Fitting a minibinder to a bacterial DUF4258 domain

This site on a bacterial DUF4258 domain-containing protein poses a problem of mixed chemistry. Its strands offer hydrophobic side chains, interspersed with basic ones and bordered by loops rich in acids. A binder has to cover the greasy surface while accommodating the charges beside it. All structures and binding effects here are computed estimates, still in need of experimental confirmation.

Target sequence: MLNLKIEFTKHAHQKLKEREIEEEEVMQIIKQPDEALLDTETGNIILIGQRSLRSEHKLLLVLSDDMERVITIIDTSKTDIVDKRKENKRWIRIK

Starting binder: QDELYDFLAKYAKNPEDFKELFKYAESVGLKFIFNEDGTFEIRIDGKNKSRKEKEKILRILRALFYLFKHFFGIDFDKEFLEEALEKLEQ

Predicted complex (target, then binder):
């Protein structure tokens, strides 16, 4: 198993603060995501999980291809971006 | 193709989850070869690819390496990745 050292970009930190998301919540999703996808346009990895206290919301984590950095975090109650990216095959499900 | 599905079924509940990944990988020139001893290798066809296309293949290969290791415990050795990178530069 890779020794995962996860760093957050400044942008990802701002998203955590804006949406009151704990880093531990993000780390739990990284360990056990609902879905893992490859972004074929960027090579980034997309991990999807649910907000722990807002079950109608999902967290979409955008990680670098080596899984060492969280580039951004998207907190959304809408599934349209995920559905669109799967439909046009930009995001390919791995898990 | 059945060998690929059998291999993936060992690590996943539904091998259909990987069908799109392998279709995409083949479309960009990555082929998975499963050996009789239970190992596998990835072959890369970089012929007639632009520099940007080769860079995209490299990012995808690196992401696949880490995804497989993280979620399936499959560890490609370092020599394999270096060989794949050399083929992309040709």
């Amino acid at each position: 198993m890779l020794n995962l050292k996860i760093e957050f970009t400044k942008h990802a930190h701002q998203k955590l603060k804006e949406r009151e998301i704990e880093e531990e919540e993000v780390m739990q999703i990284i360990k056990q995501p609902d879905e893992a996808l490859l972004d074929t346009e960027t090579g980034n990895i997309i991990l999807i999980g649910q907000r722990s206290l807002r079950s109608e919301h999902k967290l979409l984590l955008v990680l670098s291809d080596d899984m060492e950095r969280v580039i951004t975090i998207i907190d959304t109650s809408k599934t349209d971006i995920v559905d669109k990216r799967k439909e046009n095959k930009r995001w390919i499900r791995i898990k | 193709q059945d060998e690929l599905y059998d291999f993936l079924a060992k690590y996943a509940k539904n091998p259909e989850d990987f069908k799109e990944l392998f279709k995409y990988a083949e479309s960009v020139g990555l082929k998975f070869i499963f050996n009789e001893d239970g190992t596998f290798e990835i072959r890369i066809d970089g012929k007639n690819k632009s520099r940007k296309e080769k860079e995209k293949i490299l990012r995808i290969l690196r992401a696949l390496f880490y995804l497989f290791k993280h979620f399936f415990g499959i560890d490609f050795d370092k020599e394999f990745l270096e060989e794949a990178l050399e083929k992309l530069e040709q």

The 90-residue binder meets the target mainly through helices 2 and 3. Each step modifies the parent, meaning the best design so far, and is compared with it.

1. One would expect the Y66N variant to bind far more tightly than the starting design. On helix 3, the tyrosine lies against target L2 and D66. Asparagine leaves L2, keeps D66, reaches target M67 and hydrogen-bonds to the backbone of target D65. A compact polar group probably suits this acidic loop better than a bulky ring. Y66N is carried forward.

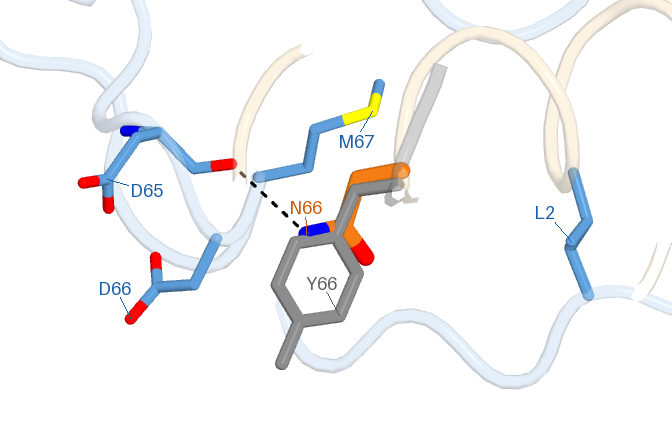
Y66N beside target L2, D65, D66 and M67, with the old side chain gray, the new one orange and target residues blue. Throughout, dashed lines are the polar contacts of just the one model drawn; only those that persist from model to model count as bonds in the text.

2. Consider K13V/L67K, which is predicted to hurt binding badly. In the parent, loop residue K13 only grazes target D34 and R93, while L67 on helix 3 sits against target I45 and I94. The variant cannot be placed reliably on the target. A charge among those isoleucines is the likelier cause, though the changes are not separated. The parent stays.

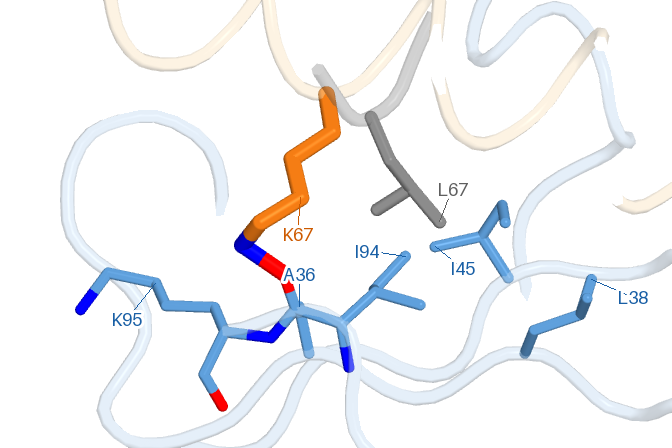
L67K with target A36, L38, I45, I94 and K95.

3. Modeling suggests that with K56D the binder loses much of its affinity. The helix 3 lysine hydrogen-bonds to the backbone of target T40 and rests against E41, whereas aspartate makes no lasting contact. It is shorter, cannot donate that bond and may be repelled by the glutamate. K56 remains.

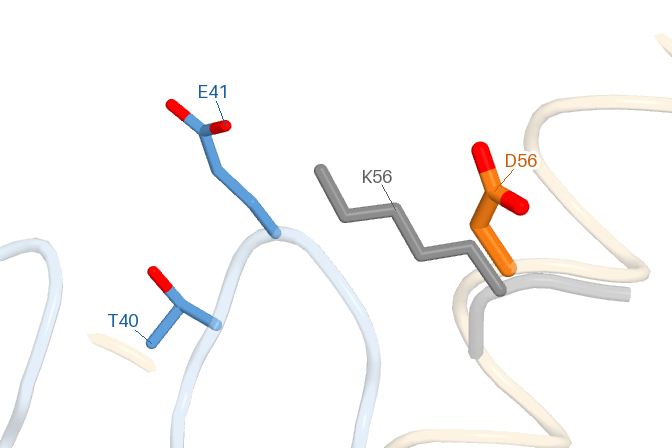
K56D near target T40 and E41.

4. Owing to N14I, the modeled complex weakens. This loop asparagine just brushes target R93; isoleucine has no stable contact, and the salt bridge from binder D17 to R93 disappears. The effect may be indirect, through the shape of the loop leading into helix 2. The change is dropped.

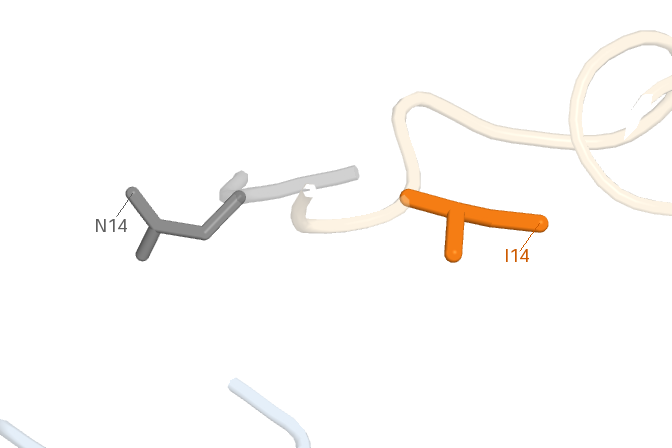
N14I, with the old binder overlaid on the new pose and no target residue close enough to draw.

5. One would expect the K13Y variant to bind about as tightly as the parent. Tyrosine gives up the lysine's glancing contacts with target D34 and R93. Binder D17 also lets go of R93, so losing that salt bridge is not always costly and cannot fully explain step 4. The parent is kept.

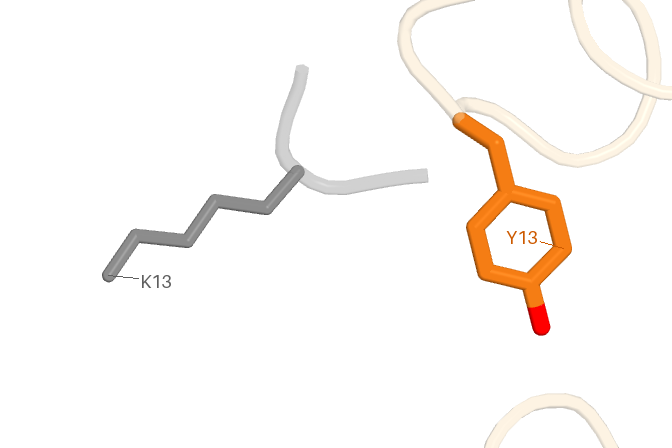
K13Y, with the old binder overlaid on the new pose and no target residue within drawing range.

6. Take I60L, which is predicted to hurt binding. Both isomers touch target L38 from helix 3, but with leucine, binder K56 loses target T40 and E41, and binder F72 loses target I94. The different branching may alter how the helix seats. Isoleucine stays.

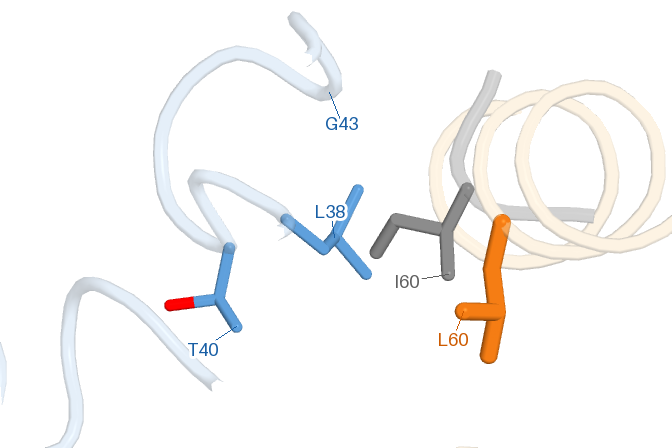
I60L beside target L38, T40 and G43.

7. Modeling suggests a large gain in affinity with E20I/K56H. On helix 2, isoleucine gives up the glutamate's salt bridge to target K89, but still lies along that lysine and adds target I92. Histidine at 56 preserves the hydrogen bond to the target T40 backbone while losing E41. The extra hydrophobic contact is a plausible source of the gain, but neither change is tested alone. Both enter the parent.

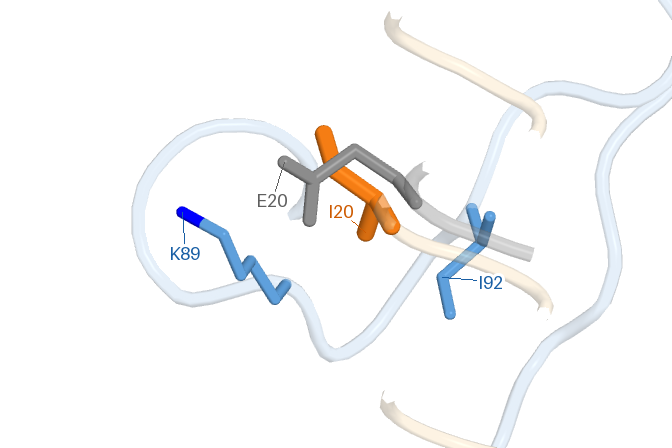
E20I with target K89 and I92.

8. With D17Q, the complex is predicted to weaken. The helix 2 aspartate both touches target R93 and pairs with its charge; neutral glutamine keeps only the touch. This suggests the charge is useful, although step 5 tolerates loss of the bridge. D17 is retained.

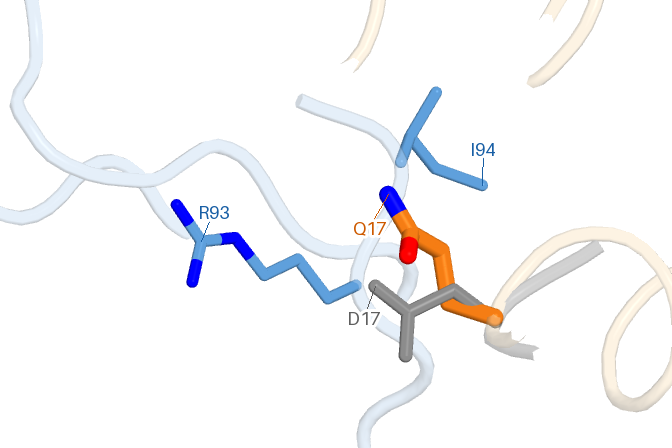
D17Q near target R93 and I94.

9. One would expect the F18M/L67F variant to bind more weakly than the parent. Position 18 on helix 2 only skims target I94 with either side chain. At 67, leucine nestles among target L38, I45 and I94, whereas phenylalanine leaves the first two for A36 and K95. Binder F71 also loses A36, perhaps crowded by the new ring. Neither change is kept.

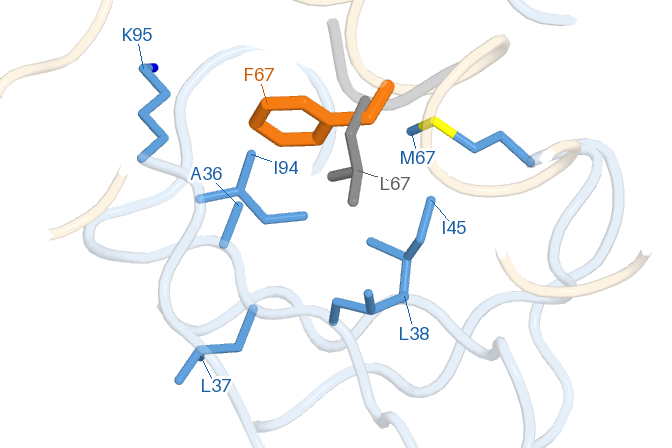
L67F among target A36, L38, I45, I94 and K95.

10. Now for H70I, predicted to hurt binding severely. The helix 3 histidine touches target L2, L4 and M67, and isoleucine misses L4. Further off, binder Y24 loses its hydrogen bond to the target T40 backbone, and binder F68 leaves target I94. A branched side chain may fit here less well than a flat ring. H70 stays.

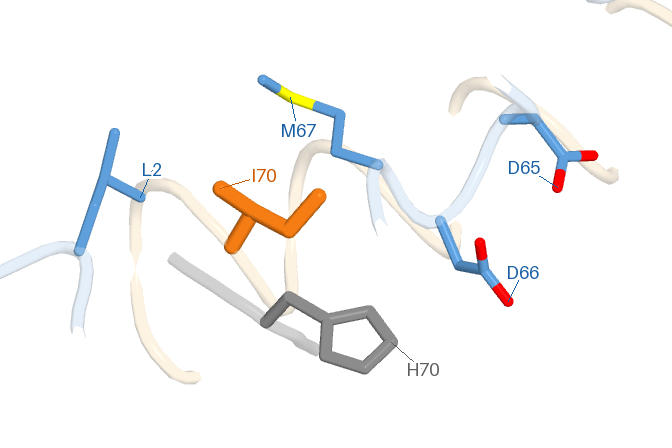
H70I near target L2, D65, D66 and M67, with the old binder overlaid on the new pose.

11. In the model, F18Y/R59Q costs the binder affinity. Tyrosine loses the faint contact with target I94. On helix 3, R59 hydrogen-bonds to target N44 and the T42 backbone, while the shorter glutamine only grazes T42, G43 and D65. The D17 bridge to target R93 also goes. Those lost bonds could explain the result, but the blame cannot be divided. The parent stands.

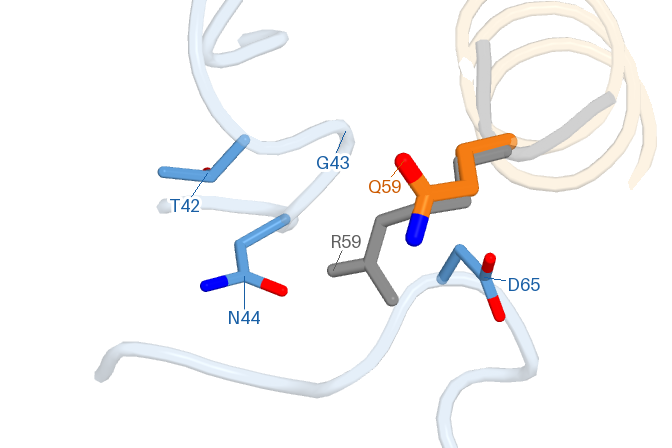
R59Q beside target T42, G43, N44 and D65.

12. Owing to F71Y, the modeled complex weakens sharply. The helix 3 phenylalanine fits against target P33, A36, L47 and K95. Tyrosine touches only I94 and K95, and the whole binder shifts, pulling its I60 off target L38. The largely nonpolar pocket apparently cannot accommodate a hydroxyl. The change is discarded.

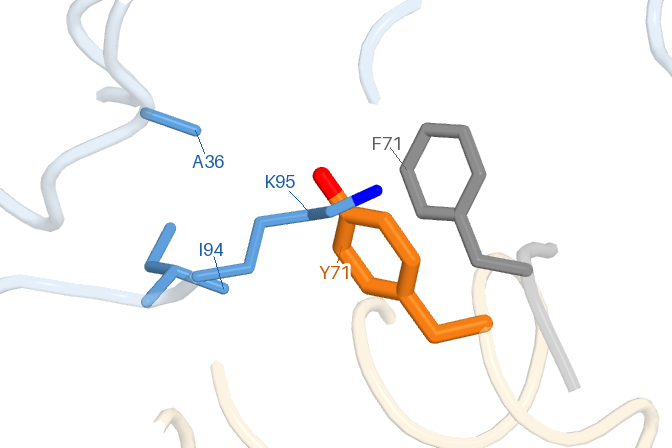
F71Y near target A36, I94 and K95, with the old binder overlaid on the new pose.

13. One would expect the F71G variant to bind far more weakly than the parent. Glycine leaves the same pocket empty, and neighboring H70 loses target L2 and L4. Glycine may also destabilize the helix. Together with step 12, this argues for a ring that fills the pocket without adding polarity. F71 remains.

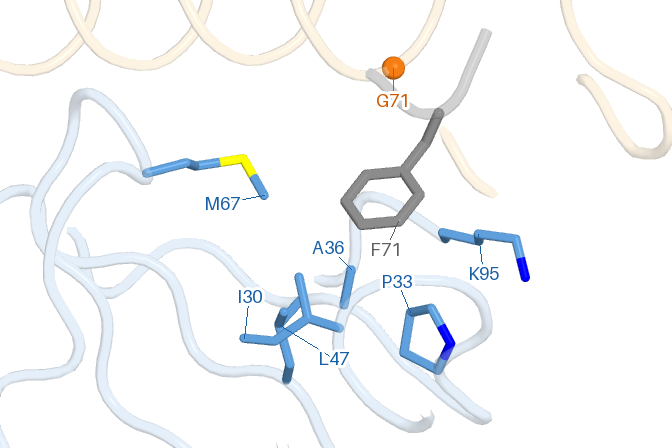
F71G with target P33, A36, L47, M67 and K95.

14. Consider Y24F/L67Y, predicted to hurt binding greatly. On helix 2, phenylalanine still touches target T40 and I92 but lacks the hydroxyl that bonds to the T40 backbone. Tyrosine at 67 trades target L38 for A36, and binder R62 loses target D65 and D66. Either change could be responsible, and both are dropped.

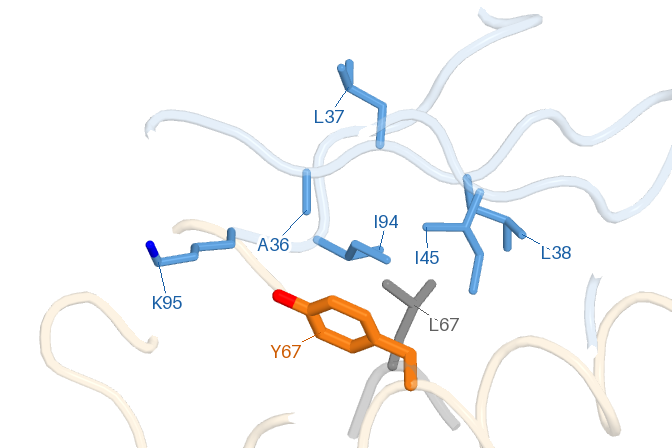
L67Y among target A36, L38, I45, I94 and K95.

15. Modeling suggests a large loss of affinity with L67F/F72Y. Phenylalanine at 67 again abandons target L38 and I45. At 72, on helix 3, firm contact with target I94 fades to a brush against I94 and K95. Binder I20 also loses target K89 and I92, so the disturbance reaches helix 2. The parent is unchanged.

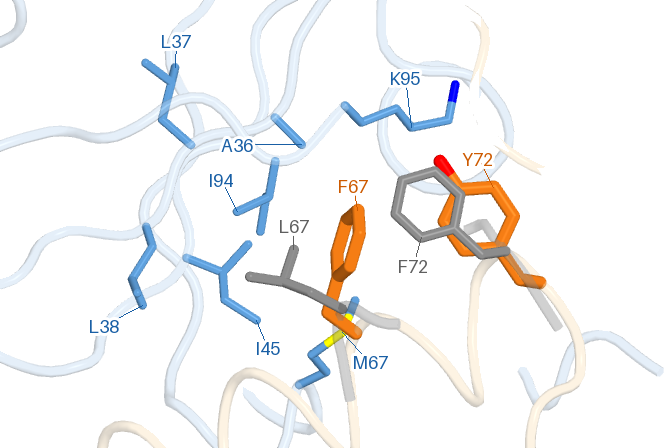
L67F/F72Y near target A36, L38, I45, I94 and K95.

16. With L67F alone, the complex is predicted to weaken greatly. The ring once more swaps target L38 and I45 for A36 and K95, while binder L64 loses target L38 and binder F68 loses target I94. This change is therefore enough to do the damage, probably because the ring fits poorly where leucine sits. The contacts do not explain the milder loss in step 9. L67 stays.

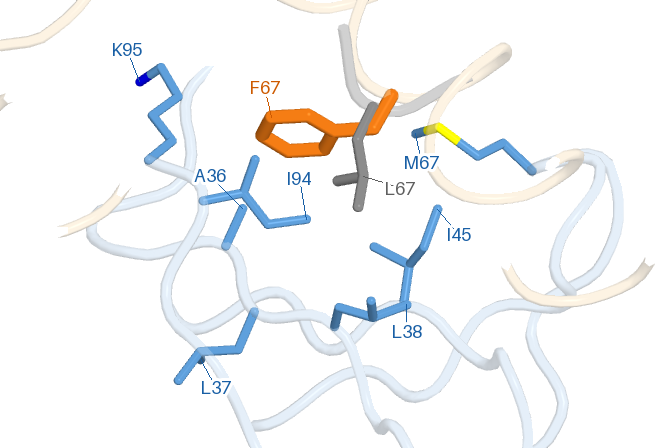
L67F on its own, with target A36, L38, I45, I94 and K95.

17. One would expect the F72L variant to bind more tightly than the parent. Leucine keeps the contact with target I94, while binder L67 gains target A36 and binder R59 gains target D65. The smaller hydrophobic side chain may let helix 3 settle more snugly. F72L is carried forward.

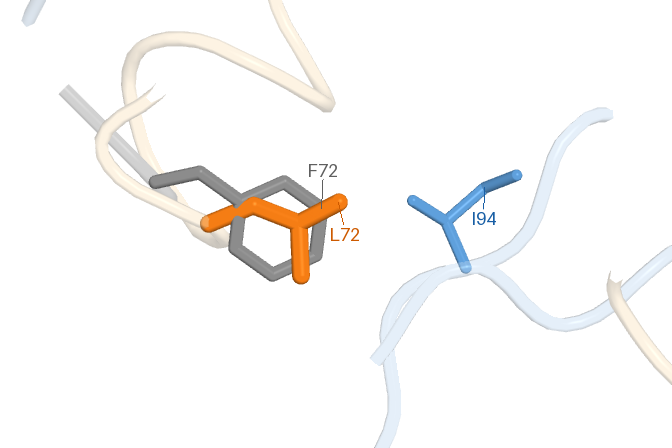
F72L against target I94.

The best design overall carries E20I/K56H/Y66N/F72L. Its modeled interface is confident, and it is predicted to bind far better than the starting design.

Final binder: QDELYDFLAKYAKNPEDFKILFKYAESVGLKFIFNEDGTFEIRIDGKNKSRKEKEHILRILRALFNLFKHFLGIDFDKEFLEEALEKLEQ

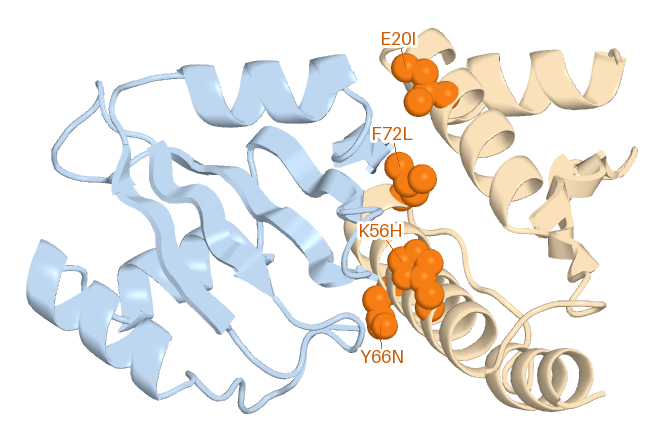
The final complex, with the target pale blue, the binder pale orange and side chains that differ from the start as orange spheres.

For this target, the predictions favor a closely fitted hydrophobic face on helix 3: I60 against target L38, L67 among target A36, L38, I45 and I94, F71 in the pocket by target P33 and L47, and L72 on target I94. On helix 2, the best design covers target I92 with I20 and Y24.

Around that core, they favor polar groups that reach the target backbone, with N66 bonding to D65, and Y24 and H56 to T40, although the last two are supported less directly. Keeping binder D17 opposite target R93 and binder H70 beside target M67 is also favored. They argue against an acid at binder position 56, a ring or probably a charge at 67, and a hydroxyl or a cavity at 71. Shape appears to matter as much as hydrophobicity, since even I60L is predicted to weaken binding.